# Design review: a minibinder for a Halanaerobiales transposase zinc-finger protein

The target is the transposase IS204/IS1001/IS1096/IS1165 zinc-finger domain-containing protein from Halanaerobiales.

Target sequence: MQDNNIIKFLDLPDIIATEIISTEDRYIFIAEAKKNHIVCPQCGNITNKIHDTKWQNIRDIPIRGKLVIIRLLKKRYRCPYCHKRGIPEKYESIDKYARNTKRFDKCLAKETVSKDYSKVARENGLSYTAVNNAVKKVIDPLIEQQLSKLSQLKAISIDEFAVLKRHKYGVSITDPINRELIDIYLPAKRMI

Starting 64-residue minibinder: QLTEDEAEEILAGIMDLLDAPESDLSPEEQAERRARVDAGLRRYARWREREGGDWVDFLLRRSR

In silico complex, binder last:
Amino acid sequence: MQDNNIIKFLDLPDIIATEIISTEDRYIFIAEAKKNHIVCPQCGNITNKIHDTKWQNIRDIPIRGKLVIIRLLKKRYRCPYCHKRGIPEKYESIDKYARNTKRFDKCLAKETVSKDYSKVARENGLSYTAVNNAVKKVIDPLIEQQLSKLSQLKAISIDEFAVLKRHKYGVSITDPINRELIDIYLPAKRMI
Amino acid sequence: QLTEDEAEEILAGIMDLLDAPESDLSPEEQAERRARVDAGLRRYARWREREGGDWVDFLLRRSR
């Protein structure tokens, strides 16, 4: 059994480290998934039969100025029941096709709020493009989800304002499309 | 053109959105956080509608 301190140091829920290699500029965690099986997506049976493996380097959050690389043994399984092959592991900590952990992407997105992009890229050992991709991956879904909520509330407000105008109009006479007046009505009720 | 205060409002709202709160916030603190997120996102939406950029464009253009 691998040293429990190594497992705690990496602190990912679905990936365990078996070895730590320290160099002058980085830590390398030799790692694999905690689970040794999958549920076949085609037939639903559990398989532990390995189709193939490959090593992949995944970037994680730097520690005290040293870069962190997770050298991950990625497995693909085969199902002996329905004969599906090449079934990749899924990881909670790492998105499909990603070269960074999810937490590292989030860290990068936060850093770009308070620091210049070039500084973030340099300090994390990344290209400008890699930082850009990480930021977009984290931020775009969050922004669009939040803006979608706001757009839906504005649409409901506009419909309510039009109804009020038809039945008993006393709020604004000059411009029923004035979005600022509609926003003024809503902000008192828009606690998130 | 955004003022520094307007840009800071956007950044504060986005930072709060990214930084999901611990469950220890009081109801009042949670309401204040939601208000900052909402205000920042509304201002960002108006900036984006006017300027035609995305979030990365906002980050890069705010320092010009």
């Amino acid at each position: 059994m691998q040293d429990n301190n190594i497992i705690k140091f990496l602190d990912l829920p679905d990936i365990i480290a078996t070895e730590i290699i320290s160099t002058e500029d980085r830590y390398i965690f030799i790692a694999e998934a905690k689970k040794n099986h999958i549920v076949c997506p085609q037939c639903g049976n559990i398989t532990n039969k390995i189709h193939d493996t490959k090593w992949q380097n995944i970037r994680d959050i730097p520690i005290r100025g040293k870069l962190v690389i997770i050298r991950l043994l990625k497995k693909r399984y085969r199902c002996p029941y329905c004969h599906k092959r090449g079934i990749p592991e899924k990881y909670e900590s790492i998105d499909k096709y990603a070269r960074n952990t999810k937490r590292f992407d989030k860290c990068l997105a936060k850093e770009t709020v308070s620091k210049d992009y070039s500084k973030v890229a340099r300090e994390n050992g990344l290209s400008y493009t890699a930082v850009n991709n990480a930021v977009k991956k984290v931020i775009d879904p969050l922004i669009e989800q939040q803006l979608s909520k706001l757009s839906q509330l504005k649409a409901i407000s506009i419909d309510e304002f039009a109804v009020l105008k038809r039945h008993k109009y006393g709020v604004s006479i000059t411009d029923p499309i004035n979005r600022e007046l509609i926003d003024i009505y809503l902000p008192a009720k828009r606690m998130i | 053109q955004l003022t520094e205060d307007e840009a800071e409002e956007i950044l504060a709202g986005i930072m709060d959105l990214l930084d999901a709160p611990e469950s220890d916030l009081s109801p009042e603190e949670q309401a204040e956080r939601r208000a900052r997120v909402d205000a920042g996102l509304r201002r960002y939406a108006r900036w984006r509608e006017r300027e035609g950029g995305d979030w990365v464009d906002f980050l890069l253009r705010r320092s010009r």

All structures and binding effects described here are computed predictions, not measurements.

## 1. Ala45→Trp and Trp55→Asp

In binder helix 2, Ala45 grazes target Leu147, while Trp55 in helix 3 rests on target Ile139 and Ile143. The binder bearing both mutations is predicted to stick far worse than the parent sequence, here the starting design. No reliable pose emerges. Placing a carboxylate against two isoleucines is probably costly, though the added bulk at position 45 may also contribute.

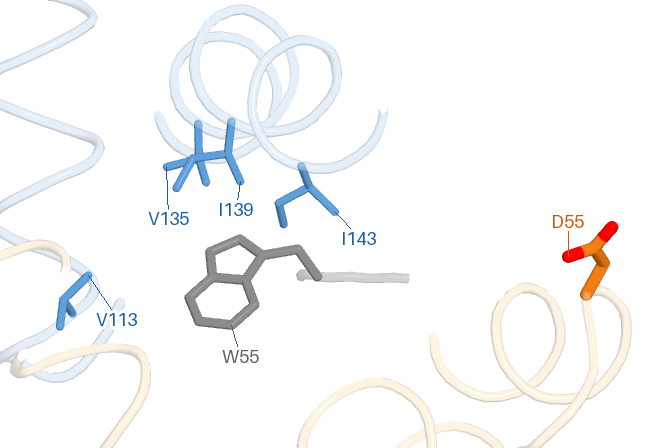
Trp55→Asp laid onto the parent's pose, with the old side chain gray, the new one orange, and target Val113, Val135, Ile139 and Ile143 blue. Here and below, any dashes link polar atoms that lie close in one sampled model; some don't hold up in repeat predictions, and the text doesn't count them.

## 2. Leu18→Thr and Arg62→Leu

Leu18 in binder helix 1 sits against target Ala109, Lys110 and Ile139, and its backbone hydrogen-bonds to target Lys106. Arg62 in helix 3 hydrogen-bonds to the target backbone at Thr112 and Val113. This design's predicted affinity sinks far below the parent's. The binder docks differently, and neither new residue keeps a stable contact. Lost hydrophobic burial, lost hydrogen bonds or both could be responsible.

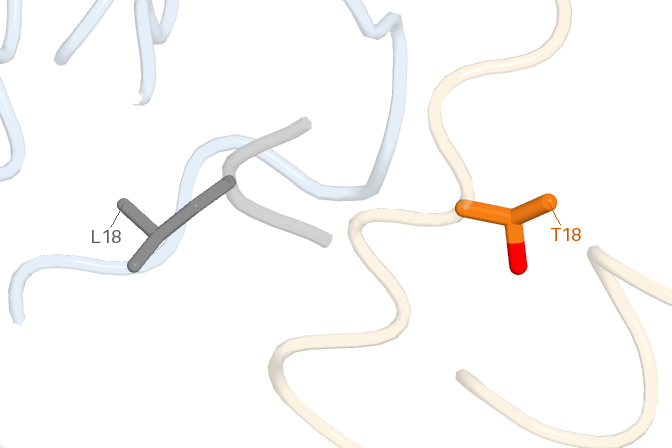
Leu18→Thr, with the parent binder laid onto the new pose.

## 3. Leu18→Ala and Leu60→Val

Two binder leucines shrink: Leu18, against target Ala109, Lys110 and Ile139, and Leu60 in helix 3, against target Tyr117. Modelled binding goes down sharply. In a shifted pose, Ala18 only brushes target Ile139 and Leu142, and Val60 just reaches target Tyr128. Both replacements are nonpolar, which suggests that reach matters as well as hydrophobicity at one or both sites.

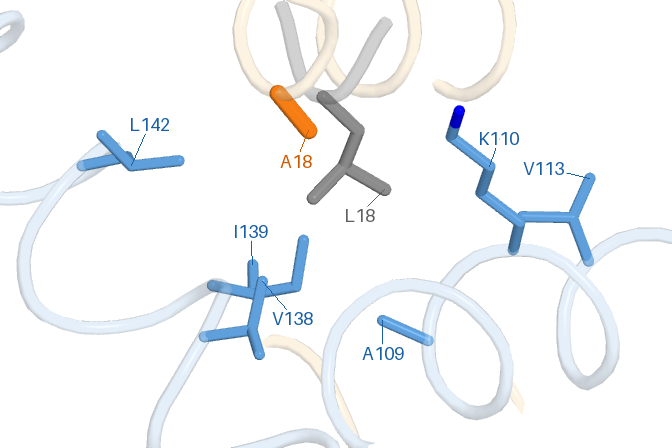
Leu18→Ala beside target Ala109, Lys110, Ile139 and Leu142.

## 4. Leu41→Ala and Leu59→Val

Leu41 in binder helix 2 lies across target Ile143, Gln146 and Leu147, and Leu59 in helix 3 meets target Thr112 and Tyr117. The prediction is that this pair greatly reduces binding. The binder cannot be placed with confidence. Shortening both side chains plausibly loosens the packing of two helices at once.

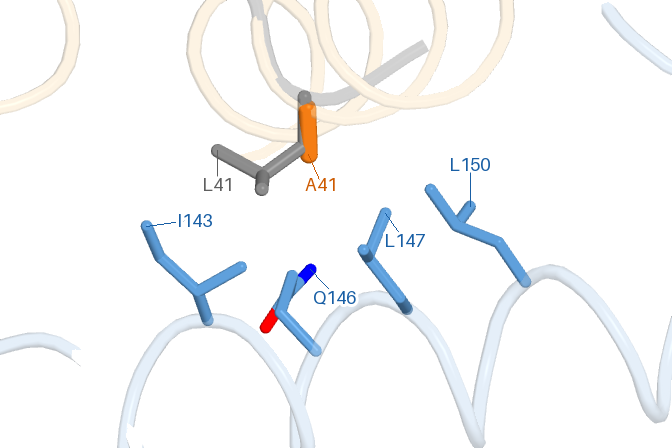
Leu41→Ala laid onto the parent's pose, with target Ile143, Gln146, Leu147 and Leu150.

## 5. Leu41→Ile

Binder Leu41, on target Ile143, Gln146 and Leu147, now changes alone to its isomer. The computed affinity holds about steady, and the parent sequence is kept. Ile41 touches the same residues, so the site appears to tolerate different branching when size and hydrophobicity are preserved.

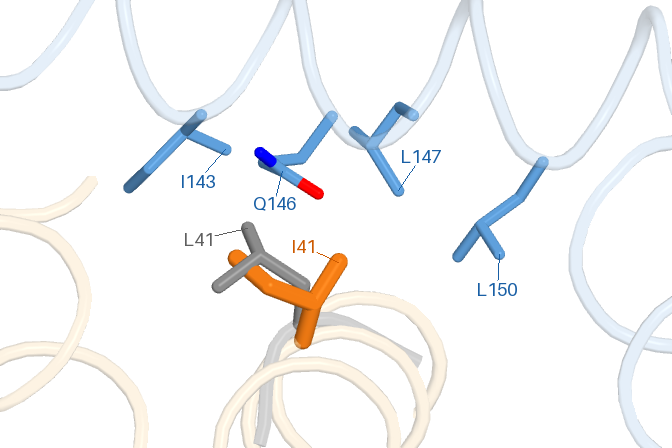
Leu41→Ile beside target Ile143, Gln146, Leu147 and Leu150.

## 6. Leu11→Arg

Leu11 in binder helix 1 leans on target Val113. The expected effect of arginine here is stronger binding, and this design becomes the parent sequence. Arg11 still leans on Val113. Its aliphatic stem may stand in for leucine while its charged tip faces water, but the contacts do not explain the gain.

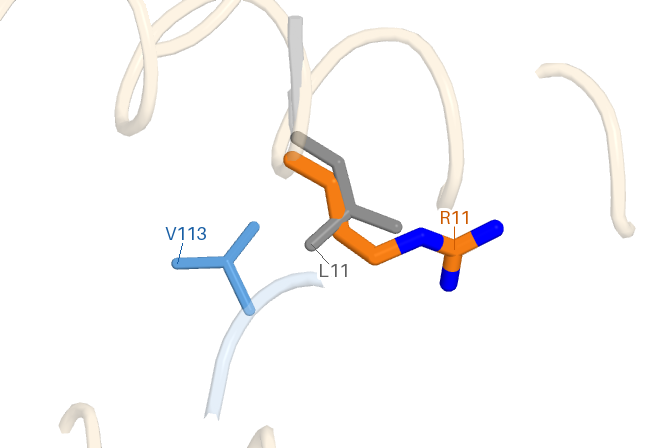
Leu11→Arg beside target Val113.

## 7. Leu41→Phe

An aromatic ring replaces binder Leu41, which touches target Ile143, Gln146 and Leu147. The binder bearing it is predicted to stick worse than the parent. Phe41 keeps Ile143 and Gln146 but loses Leu147. Binder Ile14 also leaves target Ile143, and binder Val37 and Asp38 let go of target Gln146. The larger, rigid ring probably fits poorly against this target helix and displaces its neighbours.

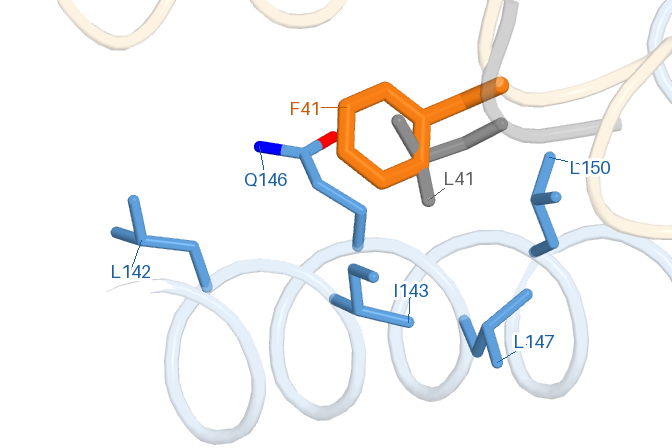
Leu41→Phe beside target Leu142, Ile143, Gln146, Leu147 and Leu150.

## 8. Leu41→Trp and Trp55→His

Binder Leu41 covers target Ile143, Gln146 and Leu147, and binder Trp55 covers target Ile139 and Ile143. The design's modelled affinity falls far below the parent's. Trp41 misses Leu147, as phenylalanine does. His55 keeps Ile143 but trades Ile139 for contact and a hydrogen bond with target Asp140. That bond apparently cannot offset excess bulk at position 41, reduced hydrophobic cover at 55, or the two together.

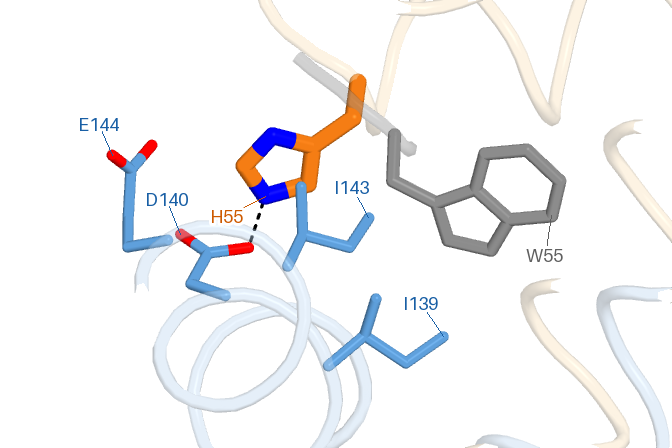
Trp55→His with target Ile139, Asp140, Ile143 and Glu144, the parent binder laid onto the new pose.

## 9. Ile14→Gln and Leu18→Tyr

Both mutations lie in binder helix 1, where Ile14 contacts target Ile143 and Leu18 nestles among target Ala109, Lys110 and Ile139. Predicted binding drops steeply. There is no dependable pose to inspect. Glutamine brings a polar amide to a nonpolar surface, and tyrosine may be too large for the leucine site, so either could be at fault.

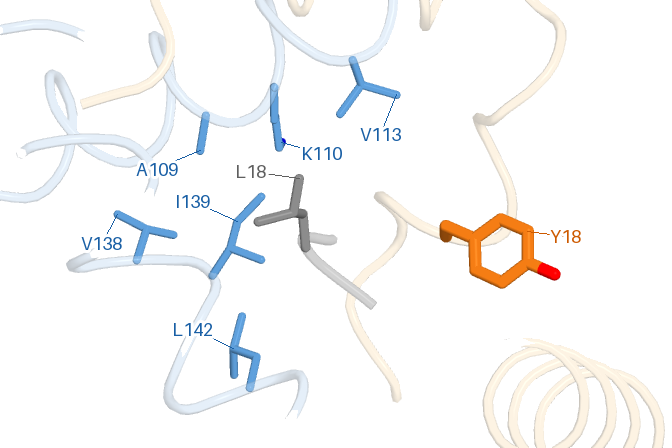
Leu18→Tyr laid onto the parent's pose, with target Ala109, Lys110, Val113 and Ile139.

## 10. Val37→Gln and Asp38→Arg

In binder helix 2, Val37 touches target Gln146, while Asp38 hydrogen-bonds to that glutamine and contacts target Leu150. The computed verdict is that the pair reduces binding. Gln37 makes no lasting contact, and Arg38 keeps only Leu150. Releasing Gln146 from both positions is a plausible cause, even though binder Leu18 and Leu41 gain packing elsewhere.

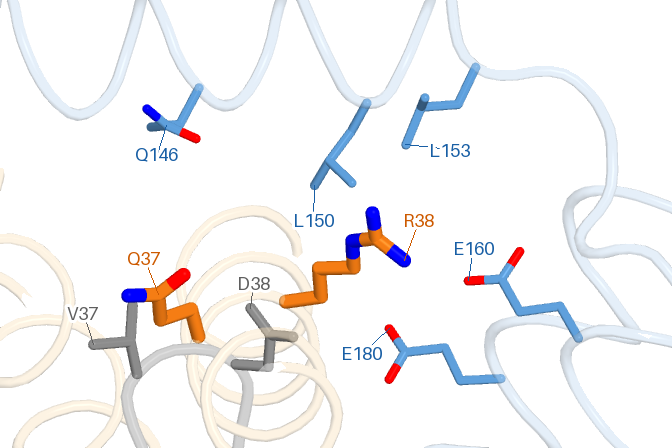
Val37→Gln and Asp38→Arg with target Gln146, Leu150, Leu153, Glu160 and Glu180.

## 11. Val37→Ile

Binder Val37, next to target Gln146, grows by one carbon. Predicted affinity is essentially unchanged, and the mutation is not carried forward. Ile37 keeps the Gln146 contact, and the extra carbon seems to find nothing further to bury against.

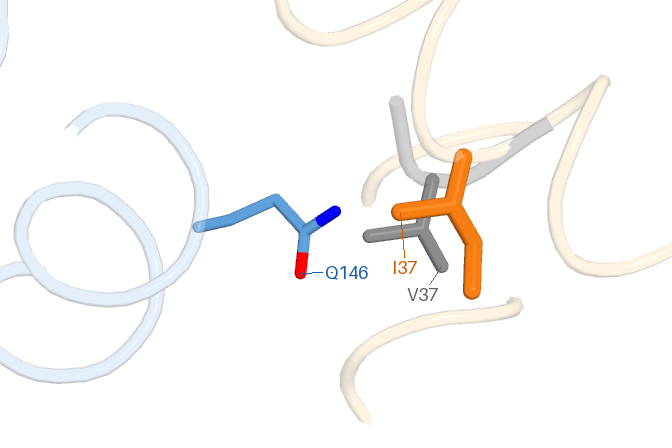
Val37→Ile beside target Gln146.

## 12. Met15→Ile and Leu17→Ile

In binder helix 1, Met15 lies on target Lys110 and Val113, and Leu17 on target Leu142 and Gln146. The expected effect is much weaker binding. Both isoleucines keep those partners, but binder Leu18 loses target Ala109, and binder Val37 and Asp38 lose target Gln146. Isoleucine branches close to the backbone and favors helices less than either original residue, so the pair may disturb how helix 1 sits.

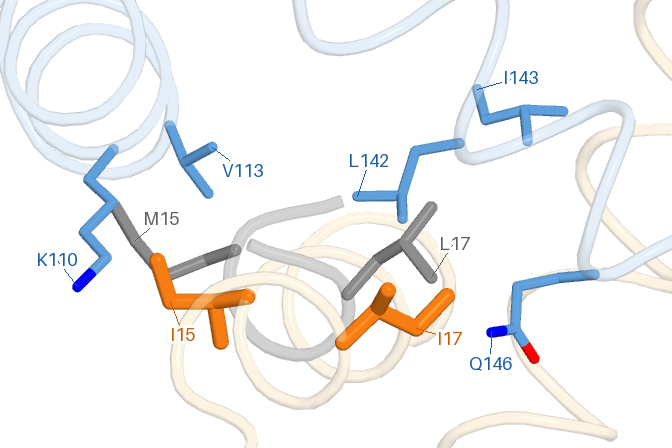
Met15→Ile and Leu17→Ile with target Lys110, Val113, Leu142, Ile143 and Gln146.

## 13. Ile14→Val and Trp55→Phe

Binder Ile14 touches target Ile143, and binder Trp55 touches target Ile139 and Ile143. The binder bearing both smaller residues is predicted to stick better, and it becomes the parent sequence, with Arg11 retained. Val14 moves onto Ile139, while Phe55 keeps both isoleucines and adds target Val113. Binder Leu17 gains Ile143 as binder Leu41 gives up Ile143 and Leu147. Smaller but still nonpolar side chains may let the helices settle more favorably, although neither mutation can be credited alone.

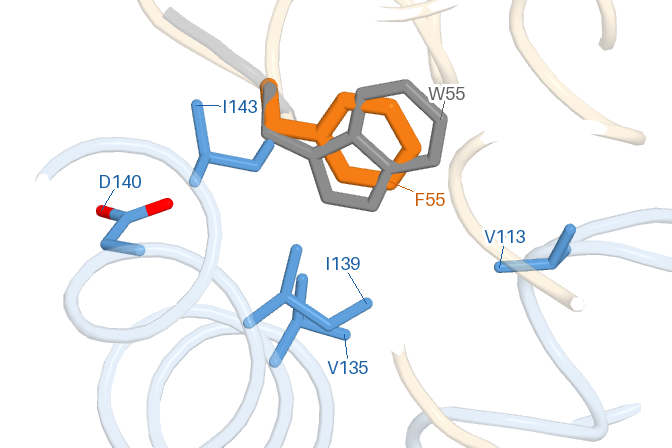
Trp55→Phe beside target Val113, Val135, Ile139, Asp140 and Ile143.

## 14. Tyr44→Ala

Tyr44 in binder helix 2 presses against target Ile143. With alanine there, computed affinity sinks far below the parent's. Ala44 has no stable target contact, and binder Leu17, Val37 and Ala45 lose target Ile143, Gln146 and Leu147, respectively. The ring probably both covers Ile143 and braces the surrounding interface.

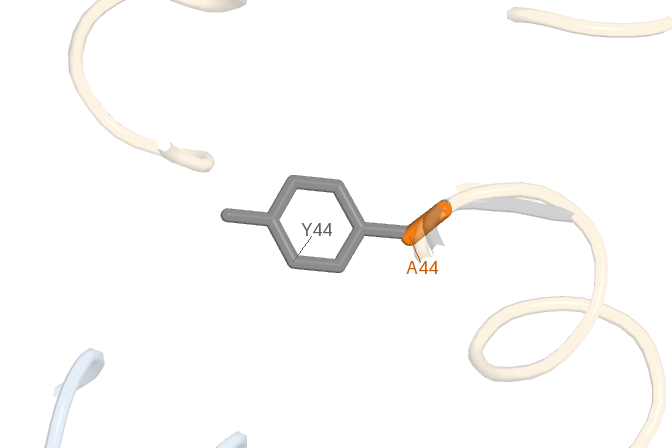
Tyr44→Ala, with the parent binder laid onto the new pose.

## 15. Arg43→Leu

Arg43 in binder helix 2 has no consistent contact with the target. Modelled binding stays about level with leucine, and the parent stands. Leu43 is equally uninvolved, which likely explains the tolerance. Binder Arg62 loses its hydrogen bond to the backbone of target Lys115, its partner in the current parent, at no evident cost.

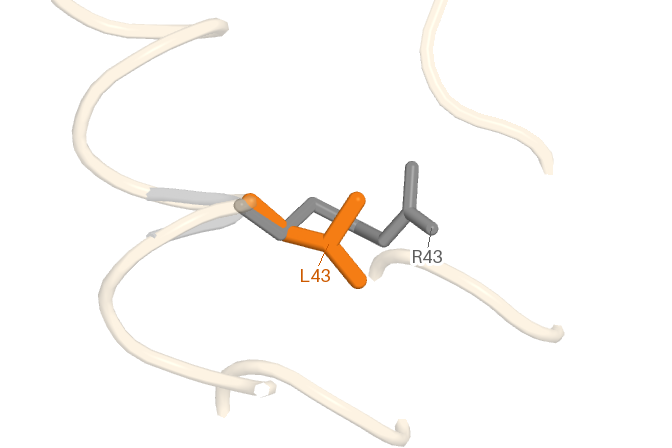
Arg43→Leu, with the parent binder laid onto the new pose.

## 16. Val37→Ile and Glu49→Ala

In binder helix 2, Val37 meets target Gln146, whereas Glu49 has no regular target partner. The prediction is that the pair does little to binding, and neither mutation is kept. Ile37 stays on Gln146, and Ala49 remains out of contact. Binder Leu41 regains target Ile143 and Leu147, a reminder that added contacts need not improve a design.

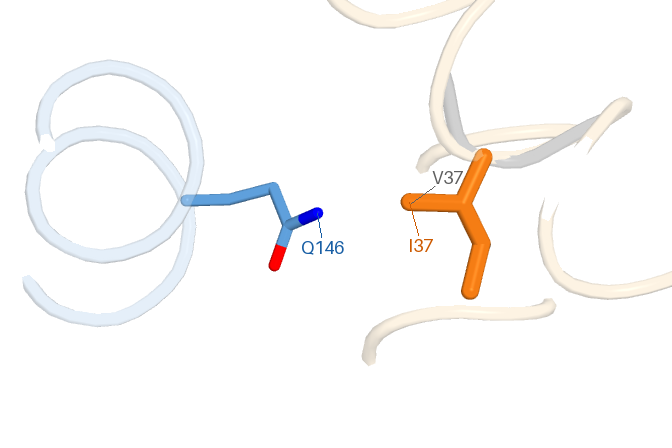
Val37→Ile beside target Gln146, with the parent binder laid onto the new pose.

## 17. Met15→Ile and Arg62→Leu

Binder Met15 spans target Lys110 and Val113, and binder Arg62 hydrogen-bonds to the backbone of target Lys115. For this design, predicted affinity declines. Ile15 retains only Val113, and Leu62, whose side chain cannot hydrogen-bond, disengages. Design 15 loses the same bond without apparent harm, which hints at position 15 but does not isolate it.

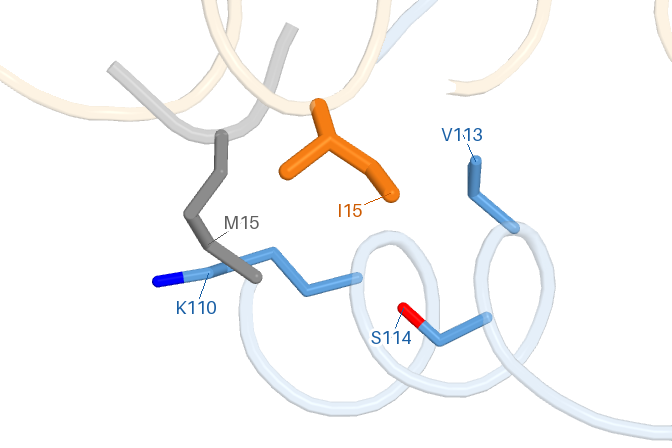
Met15→Ile beside target Lys110, Val113 and Ser114.

## 18. Glu6→Gln and Arg42→Leu

Glu6 in binder helix 1 makes no persistent target contact, and Arg42 in helix 2 rests on target Leu150. Binding is expected to get neither clearly stronger nor weaker, so the parent is kept. Gln6 skims target Asp175, and Leu42 meets target Ile177, Glu180 and Leu181. Binder Glu28 and Arg34 form salt bridges with target Arg166 and Glu160, respectively. These outlying contacts may be too exposed to add much.

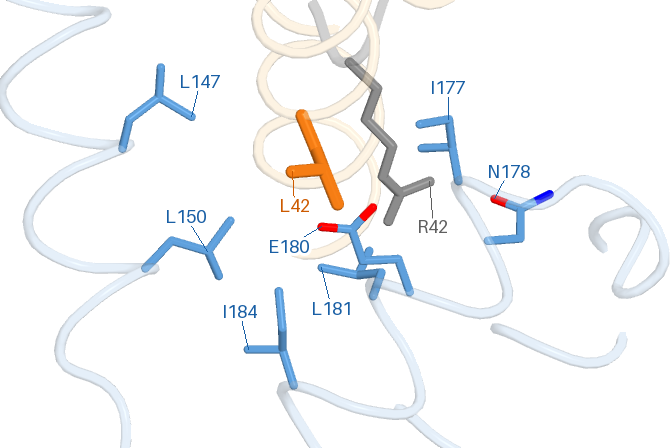
Arg42→Leu with target Leu147, Leu150, Ile177, Glu180 and Leu181.

## What this target wants from a binder

The best overall is design 13, which carries Leu11→Arg, Ile14→Val and Trp55→Phe. It has a confidently modelled interface and is predicted to bind far better than the starting design.

Final sequence: QLTEDEAEEIRAGVMDLLDAPESDLSPEEQAERRARVDAGLRRYARWREREGGDFVDFLLRRSR

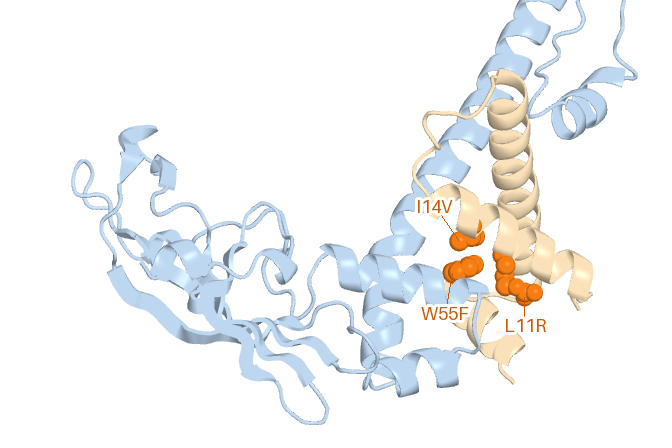
The final complex, with the target pale blue, the binder pale orange and the side chains that differ from the start as orange spheres.

The predictions favor well-fitted nonpolar cover over target Val113, Ile139 and Ile143. On the binder, that means valine at 14 together with phenylalanine at 55, leucine at 18, and tyrosine at 44, whose truncation alone is very costly. Position 41 prefers leucine or isoleucine to an aromatic ring, and position 11 prefers arginine to leucine.

Around this core, the favored binder keeps Met15 on target Lys110 and Val113, Leu17 on target Leu142, valine or isoleucine at 37 on target Gln146, and Leu59 and Leu60 on target Tyr117. Binder Asp19 and Arg48 form salt bridges with target Lys110 and Glu144, though their value is untested. Binder positions 6, 42, 43 and 49 tolerate the mutations tried.

The predictions disfavor designs that put polar residues at binder positions 14, 18 or 55, shorten the interface leucines, place isoleucine at 15 and 17, or release target Gln146 from positions 37 and 38. These warnings come from paired mutations, so each is firmer for the tested combination than for any single residue.